# Tuning a minibinder against a phospholipase D-like protein

The target is a phospholipase D-like domain-containing protein from unclassified Gammaproteobacteria.

Target sequence: MPIPRPGATASRSITATLDEARAATEQVTARARRLLAIYTPDLEPAIYDDPRFLETLRKLVLTRGYARVRVLLADPARVIYDASKFVRLARRITSHIDIRNIRADYRSNHSAFVIADDRALYYRAQAAGWHGIVETDDPAVARRYLAWFEEAWLASDPQAGARQQQQ

Starting binder: MTEEEERLVRELVELVERGLRDRPHMFEYYAQAAERFAEFVVEKYGLSEDVALSFAHYFVFDAQFKGEEEAREVLEEARRLAEE

Modelled complex:
């Protein structure tokens, strides 16, 4: 049973282990109704190929036809696409799950996070570790990180890059 | 708090505030603040790296959303924990 830390609230908690990171990710994902935004270096199989996460993700997209999942990859060269259960799921429901390679000028962000709608966030300052902070219901927090995600998402639109290259 | 501790808090809050003004790079500033906070409490207070990293997350969040006084309280709590 974790002891509350400074600044802890009913909606805020800390992770320090892989199991806690998995639980936090599933917890935030379960809150999504319209948008799940994922920033990750390489789809992190330890988290995103976890059966509990994938079942929660499947439930979201199968029960809410308007739900969208957006994934920004910071280091897509490290993704093992043929072994990824996440990718296999995404390919079956491509209208709901969109994966983009982040544009280079945003790639200096070595964190990882997942945001549900504009209300819940799980953030790890270093994607290579499991230490992180969870906010299950804090719109001010979630919206600030979502604003960065949306800017990076729009900047990473492969269609925008295709138009520039045609000139 | 010592002058060193007060200087640290002020400098790291300023880093976080720079992140608020430079959105494309905001996470670089947050990561720098967290890293320096963690290094300080490990070196000066003798906390384990695991505990230090957890406090660093609280610090950066409070610096972003509450202010310098609340961020300072995170450092004070880390010191108190180390003295237990």
């Amino acid at each position: 049973m974790p002891i509350p830390r400074p600044g802890a609230t009913a909606s805020r908690s800390i992770t320090a282990t892989l199991d806690e990171a998995r639980a936090a990710t599933e917890q935030v994902t379960a809150r999504a109704r319209r948008l799940l935004a994922i920033y990750t270096p390489d789809l992190e199989p330890a988290i995103y190929d976890d059966p509990r996460f994938l079942e929660t993700l499947r439930k979201l997209v199968l029960t809410r036809g308007y739900a969208r999942v957006r994934v920004l990859l910071a280091d897509p060269a490290r993704v093992i696409y043929d072994a990824s259960k996440f990718v296999r799921l995404a390919r079956r429901i491509t209208s709901h799950i969109d994966i983009r390679n982040i544009r280079a000028d945003y790639r200096s962000n070595h964190s990882a996070f997942v945001i549900a709608d504009d209300r819940a966030l799980y953030y790890r300052a270093q994607a290579a570790g499991w230490h992180g902070i969870v906010e299950t219901d804090d719109p001010a927090v979630a919206r600030r990180y979502l604003a960065w995600f949306e800017e990076a998402w729009l900047a990473s639109d492969p269609q925008a890059g295709a138009r520039q290259q045609q000139q | 708090m010592t002058e060193e501790e007060e200087r640290l808090v002020r400098e790291l809050v300023e880093l976080v505030e720079r992140g608020l003004r430079d959105r494309p790079h905001m996470f670089e500033y947050y990561a720098q603040a967290a890293e320096r906070f963690a290094e300080f409490v490990v070196e000066k207070y003798g906390l384990s790296e695991d505990v230090a990293l957890s406090f660093a997350h609280y610090f950066v969040f409070d610096a972003q959303f509450k202010g310098e006084e609340e961020a300072r309280e995170v450092l004070e709590e880390a010191r108190r924990l180390a003295e237990e």

All structures and binding effects described here were predicted by computation, not measured in a laboratory.

## Helix 2 of the binder

The first step was A34I, at a helix 2 alanine with no lasting hold on the target. The change was expected to help, and this design became the incumbent. The isoleucine reached the target's A125, suggesting that a larger nonpolar side chain filled space the alanine had left open.

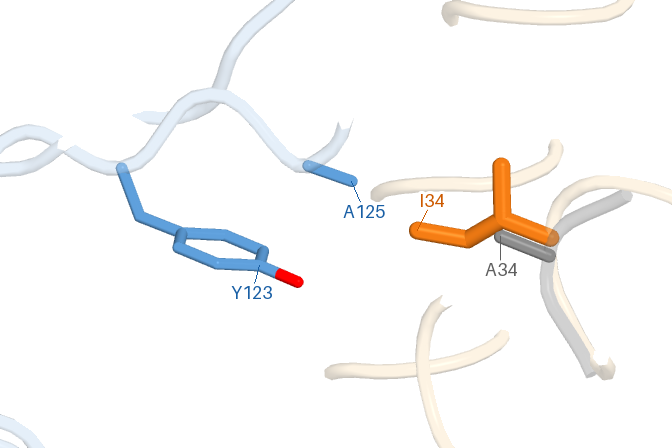
A34I near the target's Y123 and A125, with the old side chain in gray, the new one in orange and target residues in blue. Throughout, dashed lines are the polar contacts of just the one model drawn; the text follows the consensus of the predictions, so the two can differ.

Next came F27I. The binder's F27 nestled among the target's N109, F113, Y123, Y145 and W148. The calculation strongly disfavored the swap. Isoleucine kept F113, Y145 and W148 and picked up S108, but lost N109 and Y123. A short, branched side chain probably could not fill this aromatic pocket as a flat ring did.

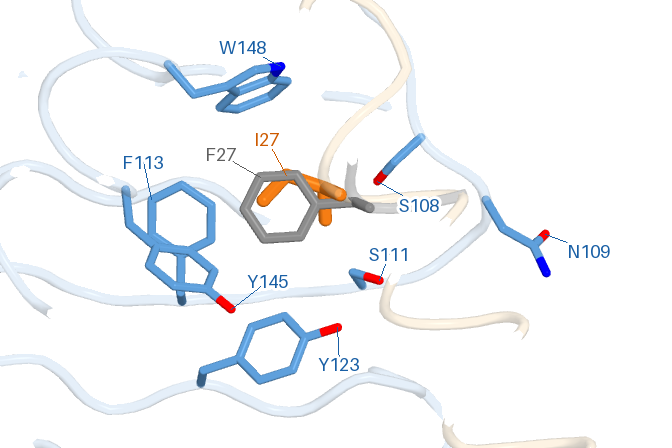
F27I among the target's N109, F113, Y123, Y145 and W148.

## Around the target's N-terminal stretch

M26L+Y58F altered a helix 2 methionine lying against the target's R144 and W148, and a helix 3 tyrosine touching its R5, R12 and I14. The result was expected to be a much weaker binder. L26 made no stable contact, while F58 kept R12 and I14 and traded R5 for P6 and I133. Losing methionine's reach may have been costly, though the missing hydroxyl could also have mattered.

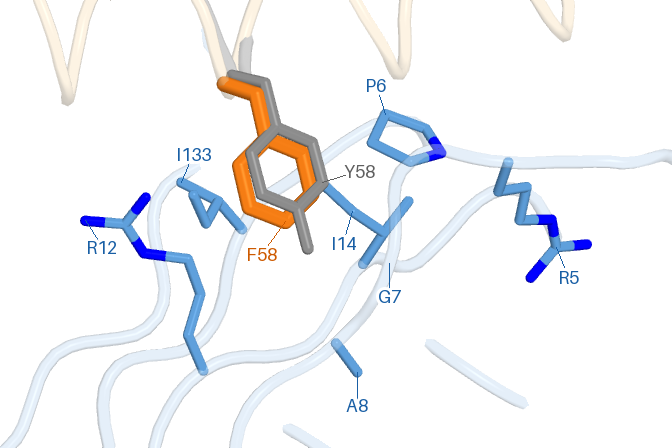
Y58F beside the target's R5, P6, R12, I14 and I133.

In P24L+S54W, the loop proline had made a backbone hydrogen bond to the target's W148, and the helix 3 serine had only grazed the surface around I14 and H131. The pair was computed to be unfavorable. Leucine met the target's Y106 but lost the hydrogen bond, and tryptophan spread over I3 through P6, I14 and A16. Those added contacts may have depended on a flexible tail that was costly to pin down.

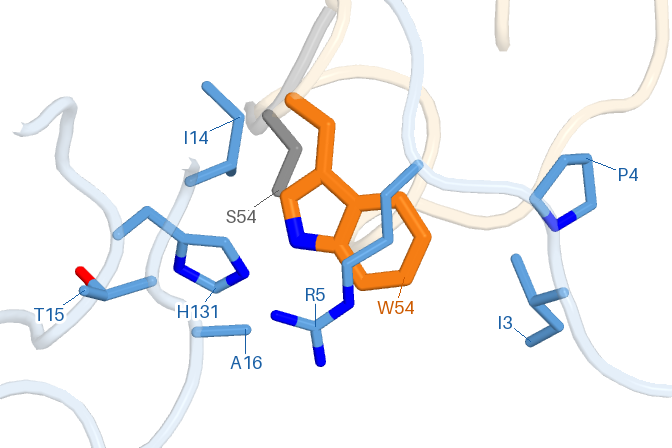
S54W with the target's I3, P4, R5, I14 and A16.

F55I+E73T replaced a helix 3 phenylalanine that had no persistent target contact and a helix 4 glutamate that brushed the target's R5. This step was predicted to diminish binding sharply. I55 reached the target's I3 and T73 its P6, but the binder's F61 lost E135 and its F65 lost Y145. Both new residues were beta-branched, which helices tend to dislike, so they may have unsettled the binder's fold.

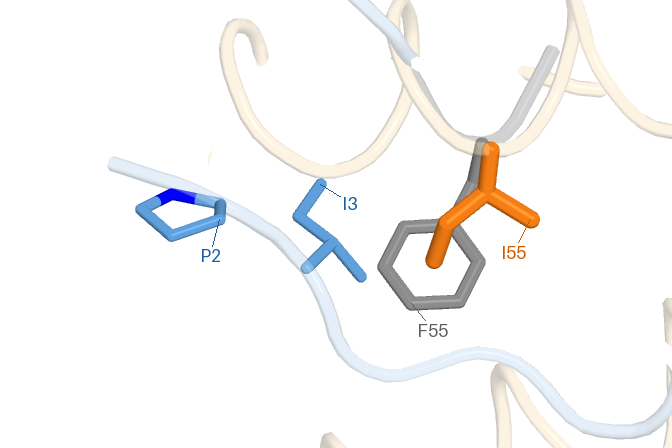
F55I near the target's P2 and I3.

F27D+Y58Q exchanged the ring in the target's aromatic pocket and the ring beside its R5, R12 and I14 for polar groups. It was expected to hurt badly. D27 hydrogen-bonded to the target's S111 and still touched N109, but left all the aromatic partners. Q58 bonded to the backbone of P6 and G7 and lost R12. The new hydrogen bonds were probably poor payment for so much nonpolar packing.

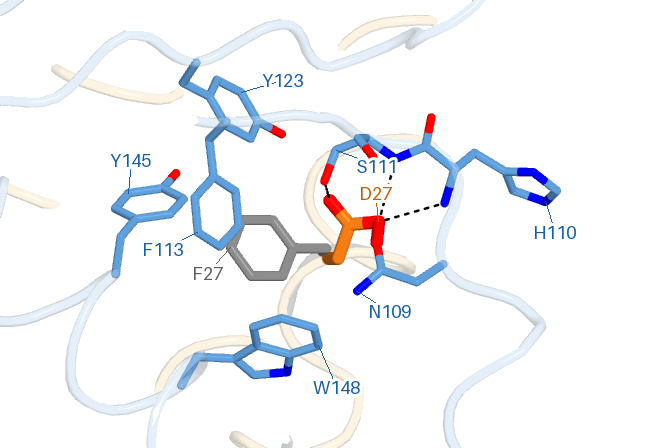
F27D with the target's N109, S111, F113, Y123, Y145 and W148.

## The edges of the interface

P24K+Y45F changed the proline whose backbone bonded to the target's W148, along with a helix 2 tyrosine that made no regular target contact. The calculation favored the pair, making it the new incumbent. K24 preserved the backbone bond, lay against the target's D105 and Y106, and formed a salt bridge with D105, despite sitting near the positive R103. F45 stayed off the interface. The salt bridge was a plausible contributor, but this step could not separate it from an effect of F45 within the binder.

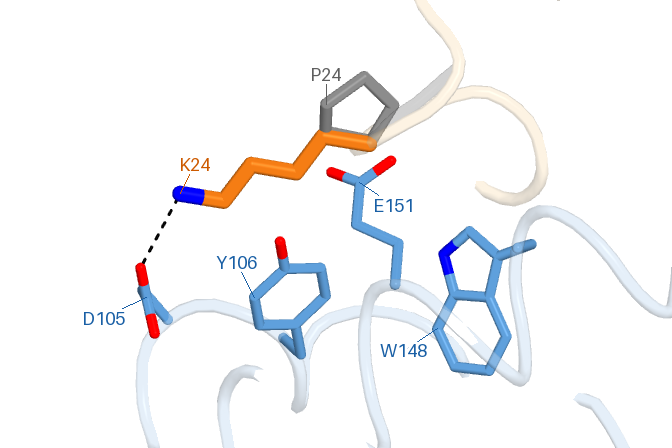
P24K beside the target's D105, Y106 and W148.

The following step was F65Y+E77K. At the end of helix 3, F65 rested on the target's V141, R144 and Y145, while E77 in helix 4 skimmed its I3. Predicted binding was essentially unchanged, and the incumbent stayed. Y65 held V141 and gained A140 in place of R144 and Y145, while K77 made no lasting contact. This edge seemed able to accommodate either ring.

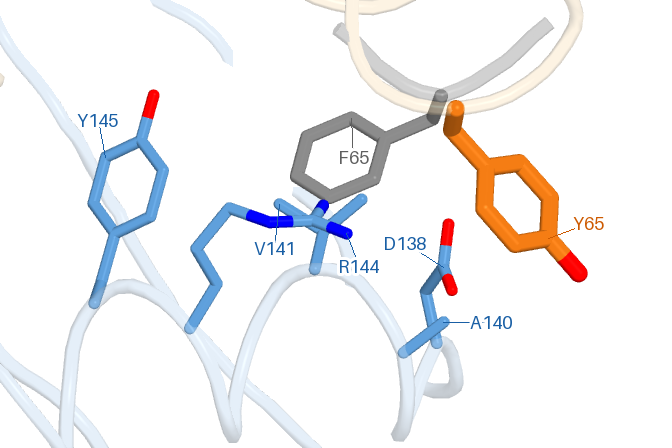
F65Y near the target's A140, V141, R144 and Y145.

## Helix 3 and the target's H131

L20K+H57W involved a helix 1 leucine touching the target's R144 and a histidine set against its Y123, A125, H131, G132 and I133. That histidine also hydrogen-bonded to the backbone of A125 and H131. The pair was computed to be highly unfavorable. Tryptophan kept those neighbors and added R124 but made neither hydrogen bond, while K20 put a positive charge beside R144. Either the lost bonds or the repulsion could have been responsible.

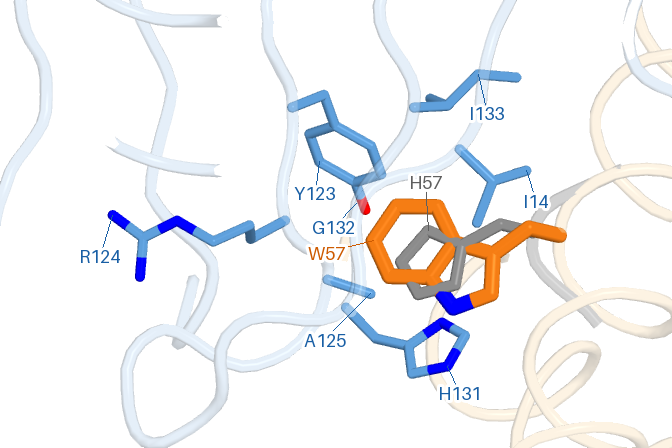
H57W against the target's Y123, R124, A125, H131 and I133.

L53F+H57R changed the same histidine and a nearby leucine that leaned on the target's H131. A far weaker binder was expected. F53 left H131 and only just reached Q126. R57 hydrogen-bonded to Q126 and still touched A125 and H131, but gave up Y123, G132, I133 and both backbone bonds. A flexible, charged chain was probably a poor substitute for a ring here.

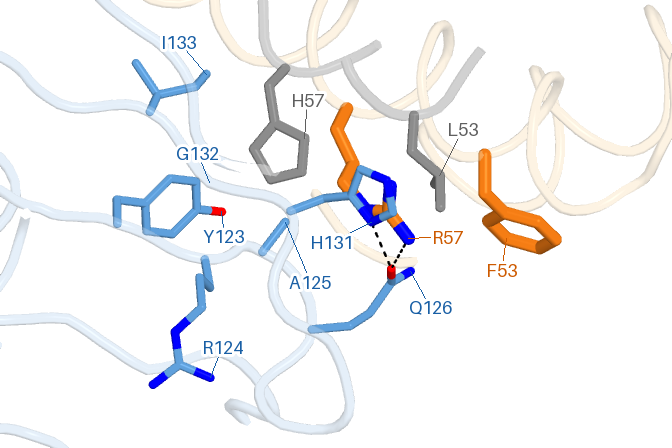
H57R and L53F around the target's Y123, A125, Q126, H131 and I133.

Then came D50Q+Q64F, at opposite ends of helix 3. D50 hydrogen-bonded to the target's H131, and Q64 bonded to its Y145 and, through backbone, to R144. The calculation disfavored this heavily. Q50 still engaged H131 through packing and a backbone bond, but F64 merely touched R144, with both of the glutamine's bonds gone. That loss looked the likelier cause, although neither change was tested alone.

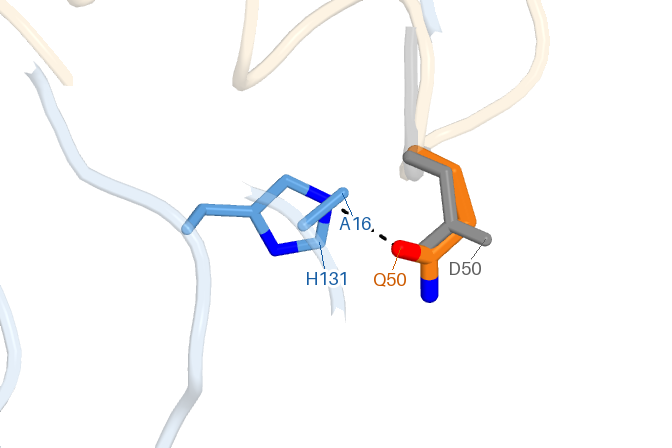
D50Q next to the target's A16 and H131.

S54F+F55K replaced a serine in glancing contact with the target's I14, T15 and H131, and a phenylalanine that now touched its I3. The step was expected to hurt. F54 met P6, I14, A16 and H131, while K55 hardly reached G7. The binder's H57 also lost its bond to the H131 backbone, so the bulky ring may have crowded its neighbor.

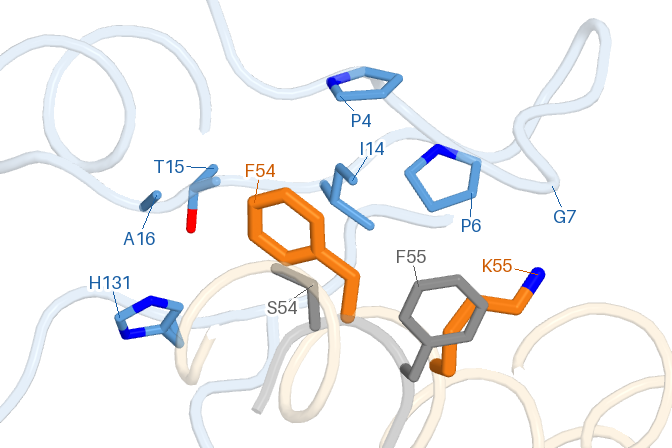
S54F and F55K near the target's P6, G7, I14, A16 and H131.

## Helix 2 and the loop before it

F27E was a lone change to the ring seated among the target's F113, Y123, Y145 and W148. It was predicted to diminish binding greatly. The glutamate abandoned the pocket and hydrogen-bonded to the target's H110, and the binder's D50 lost its bond to H131. As with isoleucine and aspartate, the simplest reading was that the pocket needed a large, flat, nonpolar group.

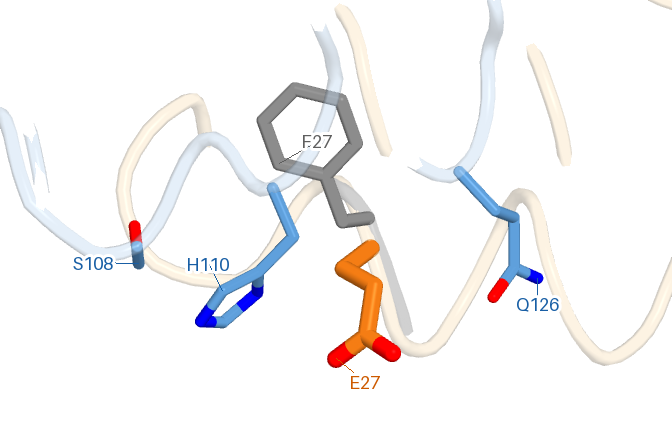
F27E near the target's S108, H110 and Q126, with the old binder overlaid on the new pose.

K24Y+E28V altered the lysine paired with the target's D105 and a helix 2 glutamate hydrogen-bonded to its S108. This combination was computed to be unfavorable. Y24 touched D105 and Y106 and hydrogen-bonded to D105, but lost the salt bridge and the backbone bond to W148. V28 touched S108 without bonding to it. Leucine at position 24 had also lost the W148 bond, hinting that this link mattered.

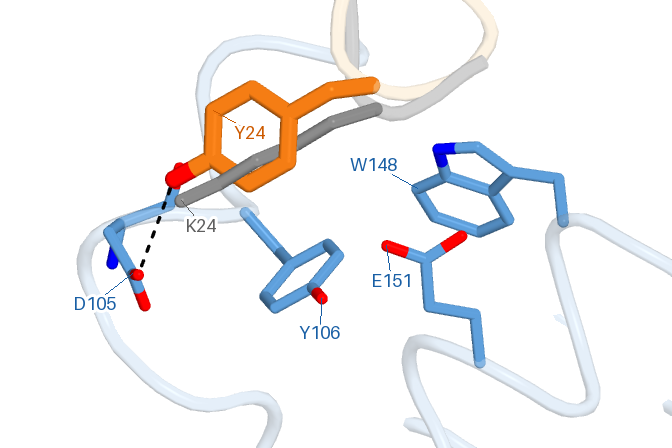
K24Y beside the target's D105, Y106 and W148.

## Along helix 3 and its flanks

In D62P+R80L, the helix 3 aspartate had formed a salt bridge with the target's R12, while the helix 4 arginine had no consistent target contact. The calculation disfavored the pair. P62 touched R12 without pairing its charge, and L80 stayed clear of the target. Proline probably distorted the helix too, since the binder's Q64 lost its backbone bond to R144 and both Q64 and F65 lost packing against Y145.

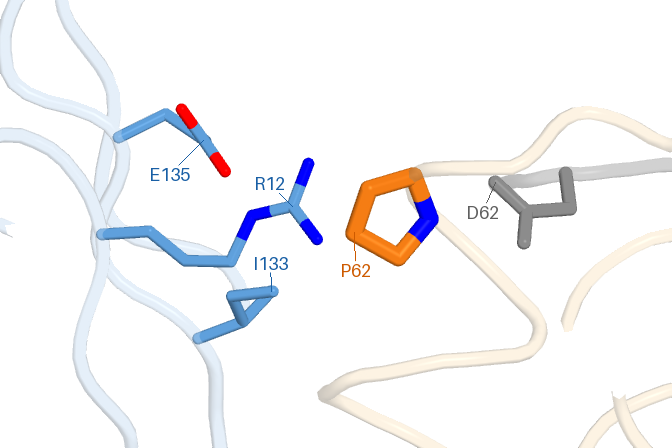
D62P near the target's R12, I133 and E135, with the old binder overlaid on the new pose.

K24P+D50S restored proline in place of the lysine paired with the target's D105, and replaced the aspartate bonded to its H131. It was expected to make little difference and was not kept. P24 lost D105 and Y106 but retained the backbone bond to W148, and S50 still bonded to H131. Unless serine offset a loss, the salt bridge was worth less than it had appeared.

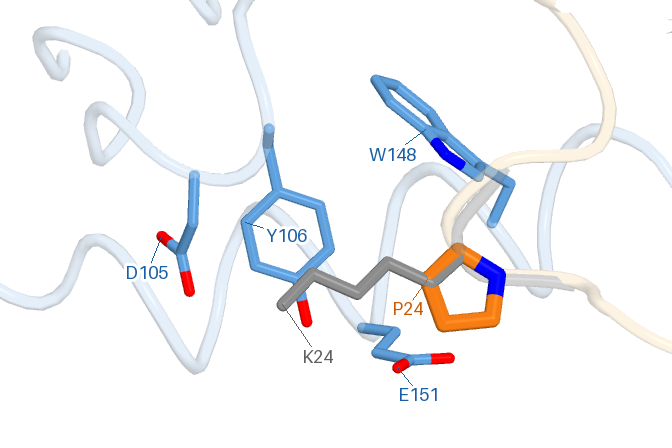
K24P with the target's D105, Y106 and W148.

S54T+H57Y changed the serine grazing the target's I14 and the histidine bonded to the backbone of its A125 and H131. The pair was predicted to boost binding and became the incumbent. Y57 kept all the histidine's partners and both hydrogen bonds, which tryptophan and arginine had not, and also reached I14. T54 settled against I14 too, although the binder's I34 lost A125. Modest growth that preserved the hydrogen bonds likely explained the gain, but neither change could be credited alone.

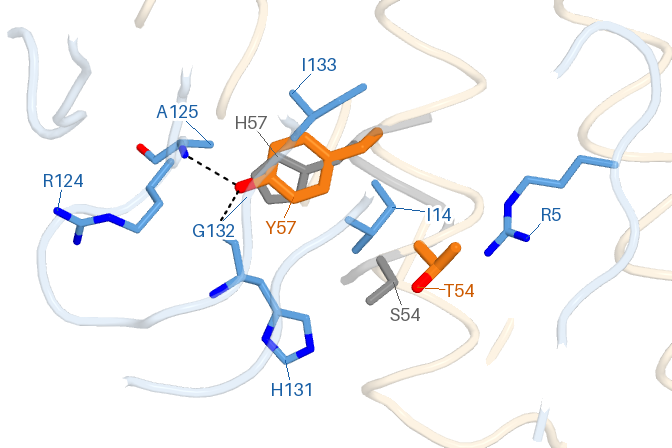
H57Y and S54T with the target's I14, A125, H131, G132 and I133.

## What this target wants

The best design carried P24K+A34I+Y45F+S54T+H57Y. It was expected to be a much stronger binder than the starting design, and its interface was modelled with confidence.

Final binder: MTEEEERLVRELVELVERGLRDRKHMFEYYAQAIERFAEFVVEKFGLSEDVALTFAYYFVFDAQFKGEEEAREVLEEARRLAEE

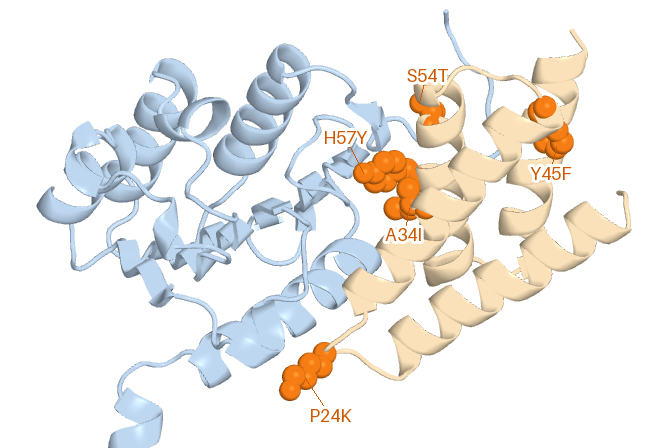
The final complex, with the target in pale blue, the binder in pale orange and side chains that differ from the start as orange spheres.

The predictions favor phenylalanine at binder position 27, filling the pocket formed by the target's F113, Y123, Y145 and W148. At 57, they favor a ring that can also hydrogen-bond to the backbone of the target's A125 and H131, with tyrosine at 57 and a small threonine at 54 the best pairing tried. The binder's F61, never varied, covered the target's L121, Y123, I133, V141 and Y145. Position 65 appeared to accept phenylalanine or tyrosine, and isoleucine was preferred to alanine at 34.

Around this core, the calculations favor keeping the binder's L20, M26, L53, F55 and Y58, along with polar partners for the target: E28 for S108, D62 for R12, Q64 for Y145, and aspartate or serine at 50 for H131. At 24, lysine and proline both kept the backbone bond to the target's W148. These preferences came from paired changes and are less certain.

The clearest things to avoid are acidic or short branched side chains at binder position 27. The predictions also lean against bulky rings at 54, tryptophan or arginine at 57, proline within helix 3, and a positive charge facing the target's R144.